# Mutating an antibody Fv against an ArsR/SmtB family transcription factor

The starting design was an antibody Fv set against a mostly helical surface of an ArsR/SmtB family transcription factor from Roseibium.

Target sequence: MIENDIFRALADPTRRSIFEKLANGGKNASELRQGMEISQPAMSQHLAILRKAQLVREERQGRFVNYSVDPKGVTHIAQWFAKYRAFWPARVEALKDLLKEMDQ

Starting design: VH: QVQLVQSGAEVKKPGASVKVSCETSGYHVLLFGISWVRQAPGHGLEWMGWILFAADITNYAQKLQGRVTMTTDTSTSTAYMELRSLRSDDTAVYYCARSFIFDPVLKYWGQGTLVTVSS VL: DIQMTQSPSSVSASVGDRVTITCRASQGISDELAWFQHKPGKAPKLLIYAASTLYSGVPSRFSGSGSGTDFTLTISSLQPEDFATYYCQQLYSAPYTFGQGTRLEIK

Numbering runs sequentially along each chain, and antibody residues are marked heavy or light. Heavy L31, F100, I101 and F102 covered a hydrophobic patch including target F19, I77 and F81. Heavy K107 formed a salt bridge with target E20, while light E32 paired with target K96 and K100.

All structures and outcomes here came from comparing computed interfaces, and none was measured.

## Heavy L to K at position 52

Lysine here was computed to be favorable, and this variant became the template. It lay against target F81 just as leucine had, while heavy F102 lost target F7. These contacts did not explain the gain.

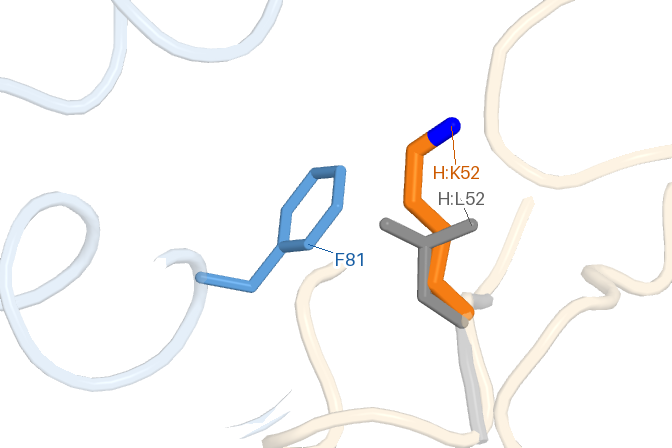
Heavy L to K at position 52 beside target F81, with the old side chain gray, the new one orange and target residues blue. These views use one predicted model apiece and draw its polar contacts as dashes; the discussion ignores those that don't recur across predictions.

## Heavy L to V at position 30, I to V at 57 and I to Y at 101

With these three mutations, the design was far less likely to bind, by the model. Heavy L30 had touched target V74, and heavy I57 and I101 had both met target F81. The variant could not be placed reliably, and no single mutation could be blamed.

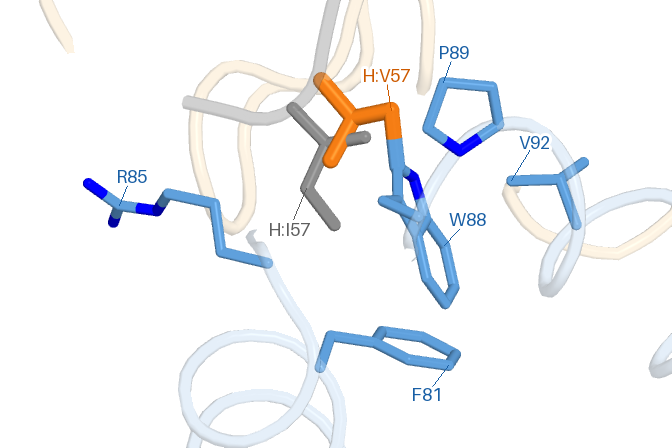
Heavy I to V at position 57, with target F81, R85, W88, P89 and V92.

## Heavy K to V at position 52, D to T at 103 and V to A at 105

This combination was computed to be unfavorable. Heavy V52 gave up target F81 and only grazed target W88. Heavy T103 removed a negative charge near target E20, and heavy position 105 had no steady contact either way. Heavy F102 also lost target F81, and light Y96 its hydrogen bond to target E93, so lost contacts may have outweighed any relief of repulsion.

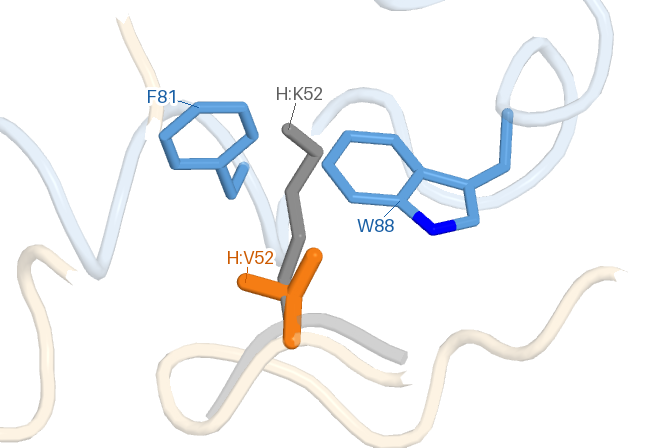
Heavy K to V at position 52, with target F81 and W88.

## Heavy D to E at position 103

The longer acid left predicted binding about the same, so the template kept aspartate. Glutamate traded an awkward closeness to target E20 for a salt bridge with target R16, appealing chemistry that brought no clear benefit here.

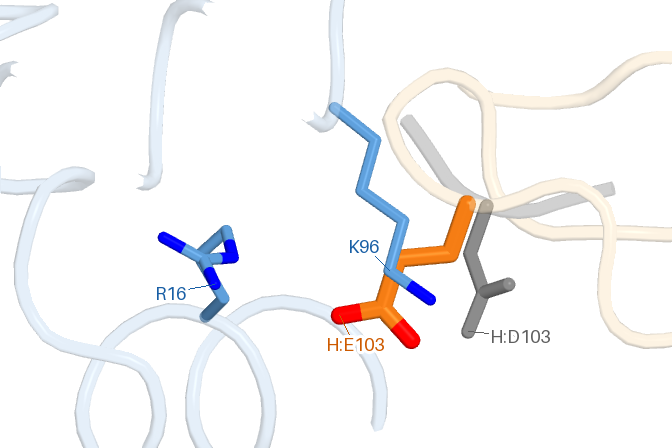
Heavy D to E at position 103, with target R16 and K96.

## Heavy K to Y at position 107

Tyrosine was computed to be strongly unfavorable. Lysine had paired with target E20, and without it the model found no dependable pose. Since this was the only mutation, that charge pair was probably an important anchor.

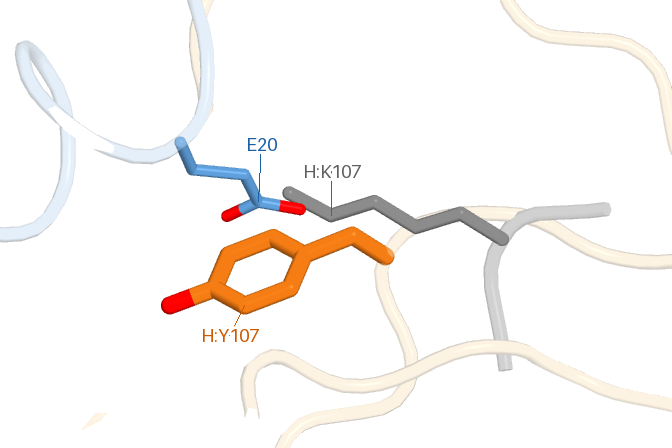
Heavy K to Y at position 107, with target E20.

## Heavy F to L at position 32, R to F at 98 and F to W at 102

By the model, this triple variant was much less likely to bind. Heavy F32 had rested on target A23, heavy R98 had hydrogen-bonded to target N24, and heavy F102 had nestled among target L10, I77, F81, L95 and L99. Lost hydrogen bonding or crowding could have mattered, but the new pose was too uncertain to tell.

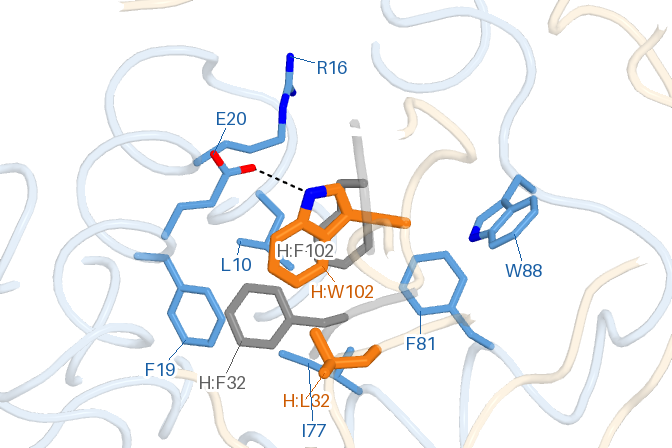
Heavy F to W at position 102 and F to L at 32, with target residues including L10, F19, I77 and F81.

## Heavy F to M at position 100

Methionine came out as highly unfavorable in the computation. It kept phenylalanine's contacts with target F19 and E20 and added A23. Meanwhile, heavy H28 exchanged target A23 for V74, and light Y96 lost its hydrogen bond to target E93. The rigid ring may have provided a fit that a flexible chain could not.

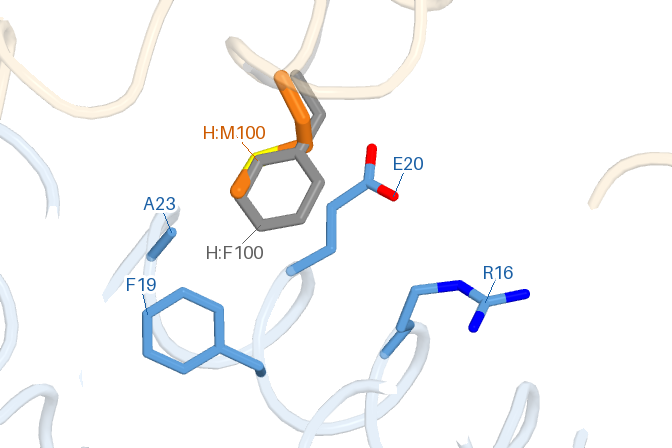
Heavy F to M at position 100, with target R16, F19, E20 and A23.

## Heavy A to L at position 55

Leucine made binding far less likely, by the model. It leaned on target F81 instead of A82, and heavy A54 lost target A78. A backbone hydrogen bond to target R85 and a salt bridge from light D31 to target K100 did not compensate. The extra bulk may have displaced the loop.

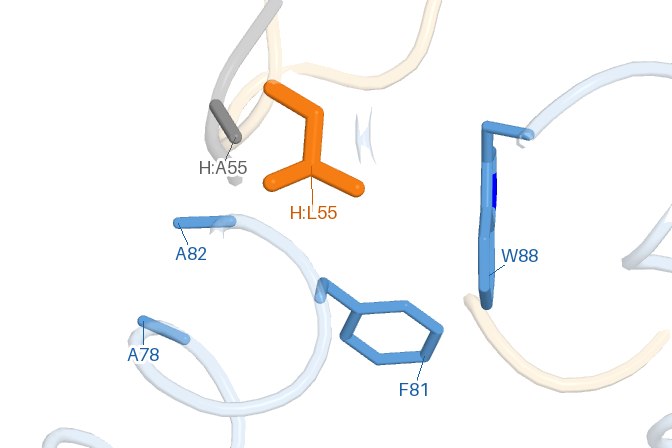
Heavy A to L at position 55, with target A78, F81, A82 and W88.

## Light Y to R at position 92

Arginine made the design more likely to bind, by the model, and joined heavy K52 in the template. Tyrosine had made no lasting contact, whereas arginine formed a salt bridge with target D97, a plausible source of the gain. Heavy F102 also regained target F7.

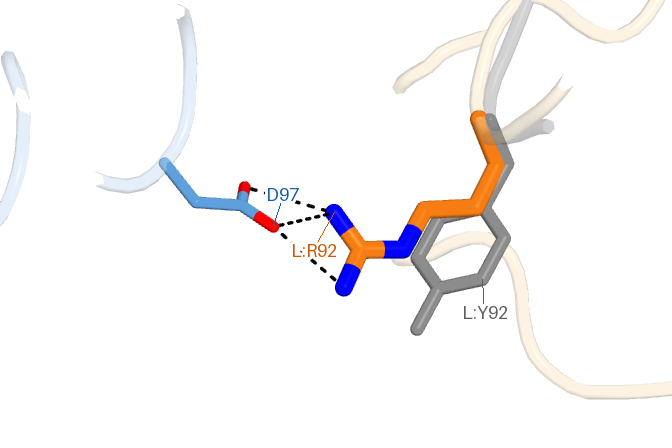
Light Y to R at position 92, with target D97.

## Heavy F to Y at position 32, F to D at 102 and Y to Q at 108

Together, these mutations were computed to be very unfavorable, and no trustworthy pose emerged. Heavy F32 had contacted target A23, and heavy Y108 had brushed target N24. Putting a charge where heavy F102 met target F7, L10, I77, L95 and L99 was the likeliest problem, though it was not tested alone.

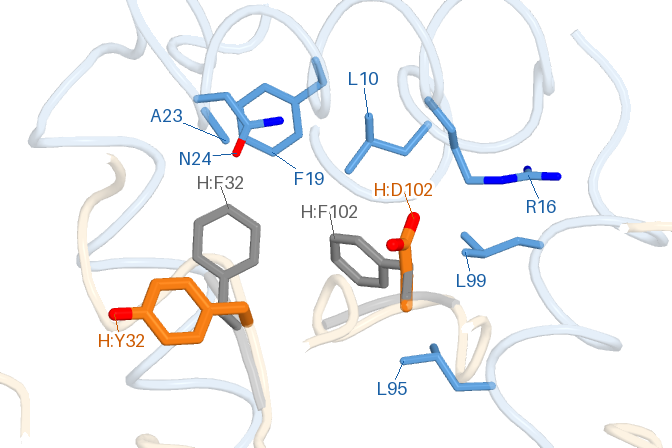
Heavy F to D at position 102 and F to Y at 32, overlaid on the template's pose, with target residues including L10, A23, L95 and L99.

## Heavy W to M at position 50, I to M at 101 and D to E at 103

This set was computed to be favorable, and all three mutations entered the template. Heavy M50 gave up tryptophan's contact with target V92. Heavy M101 reached target L10, F19 and I77 instead of F81, while heavy F102 left target L10 and I77 and gained R16 and W88. Heavy E103 paired with target R16, and heavy L31 lost target V69.

Glutamate alone had been neutral in an earlier template, so the gain may have involved this hydrophobic repacking.

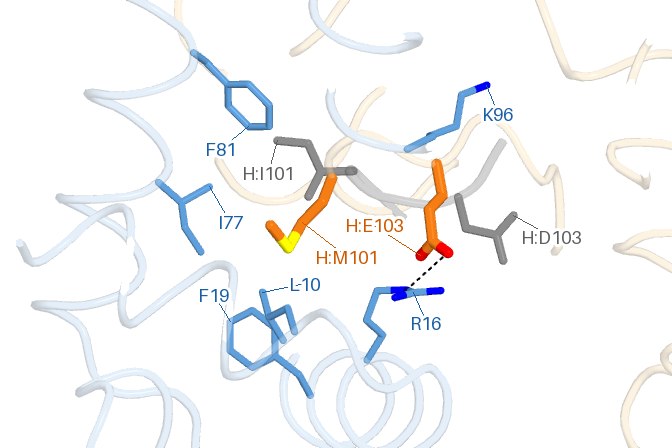
Heavy I to M at position 101 and D to E at 103, with target L10, R16, F19, I77, F81 and K96.

## Heavy E to S at position 103, light L to A at 91 and light R to Y at 92

The model rated this variant far less likely to bind. The salt bridges to target R16 and D97 disappeared, as did the backbone hydrogen bonds to target K96, and light Y92 met target R91 instead. Heavy F102 lost target V92 and L99, and light S30 lost target K100, suggesting a broadly loosened grip on that helix.

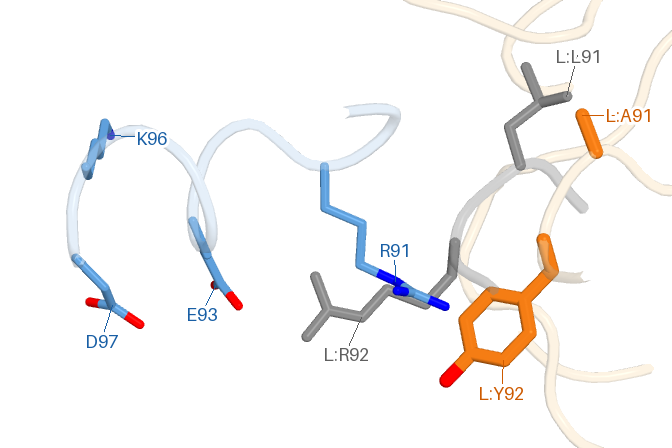
Light R to Y at position 92 and L to A at 91, with target R91, E93, K96 and D97.

## Light S to G at position 93

Glycine was computed to be roughly neutral and was not kept. Serine's hydrogen bond to target E93 gave way to a faint contact, so that bond probably contributed little.

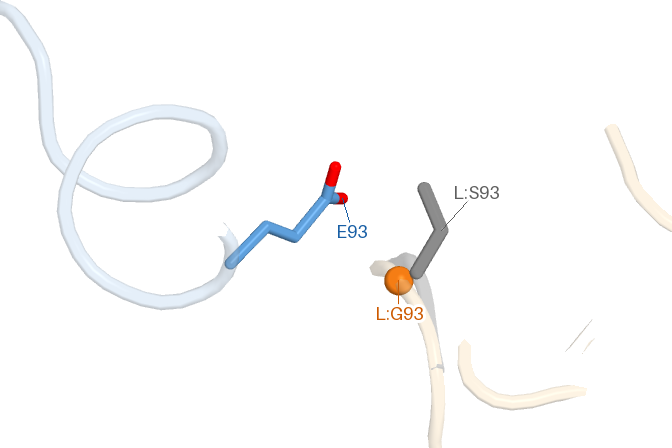
Light S to G at position 93, with target E93.

## Heavy I to W at position 57

With tryptophan, the design was less likely to bind, by the model. The ring kept target R85 and W88, added P89 and hydrogen-bonded to the R85 backbone. However, it lost target F81, and heavy F102 lost target V92, perhaps because the larger side chain shifted the fit.

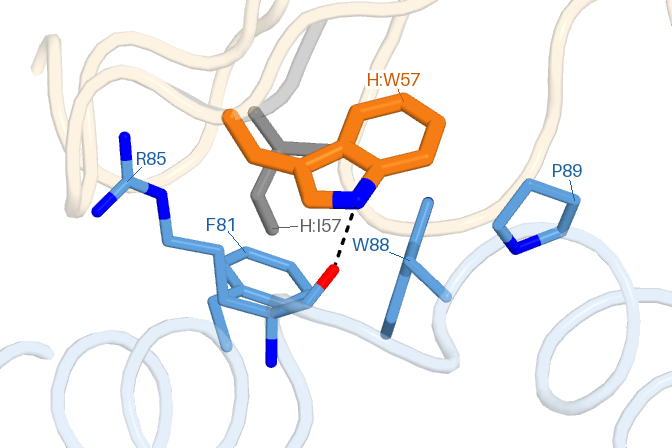
Heavy I to W at position 57, with target F81, R85, W88 and P89.

## Heavy I to S at position 57

Serine was computed to be unfavorable. It lost target F81 and only skimmed R85 and W88, although heavy A55 gained packing against target R85. Isoleucine apparently filled this space better than either the small polar group or the large ring.

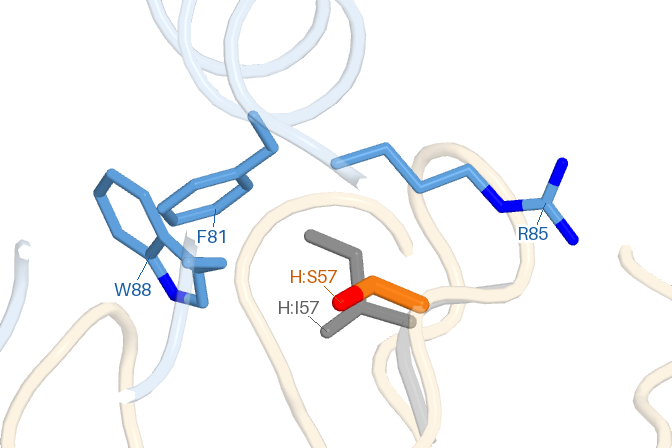
Heavy I to S at position 57, with target F81, R85 and W88.

## The final design and what this target wants

The best design carried heavy M50, K52, M101 and E103 with light R92. It had a confidently predicted interface and was far more likely to bind than the start, by the model.

Final design: VH: QVQLVQSGAEVKKPGASVKVSCETSGYHVLLFGISWVRQAPGHGLEWMGMIKFAADITNYAQKLQGRVTMTTDTSTSTAYMELRSLRSDDTAVYYCARSFMFEPVLKYWGQGTLVTVSS VL: DIQMTQSPSSVSASVGDRVTITCRASQGISDELAWFQHKPGKAPKLLIYAASTLYSGVPSRFSGSGSGTDFTLTISSLQPEDFATYYCQQLRSAPYTFGQGTRLEIK

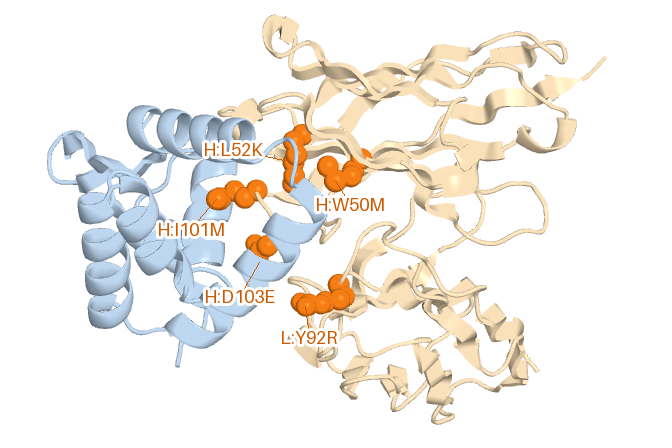
The final complex, with the target pale blue, the binder pale orange and side chains that differ from the start as orange spheres.

The predictions favored a hydrophobic center: phenylalanine at heavy 100 against target F19, and at heavy 102 against target W88, V92, L95 and L99. Methionine at heavy 101 covered target L10, F19 and I77, though it was only tried in combination. Nearby, they preferred a small alanine at heavy 55, isoleucine at heavy 57 and, for unclear reasons, lysine at heavy 52.

Around that center they favored complementary charges, especially heavy K107 with target E20 and light R92 with target D97. Support for pairing heavy E103 with target R16 was weaker.

The predictions argued against losing the charge at heavy 107 or the ring at heavy 100, adding bulk at heavy 55, and going much larger or smaller at heavy 57. An acid at heavy 102 also looked risky, on evidence from a combined variant.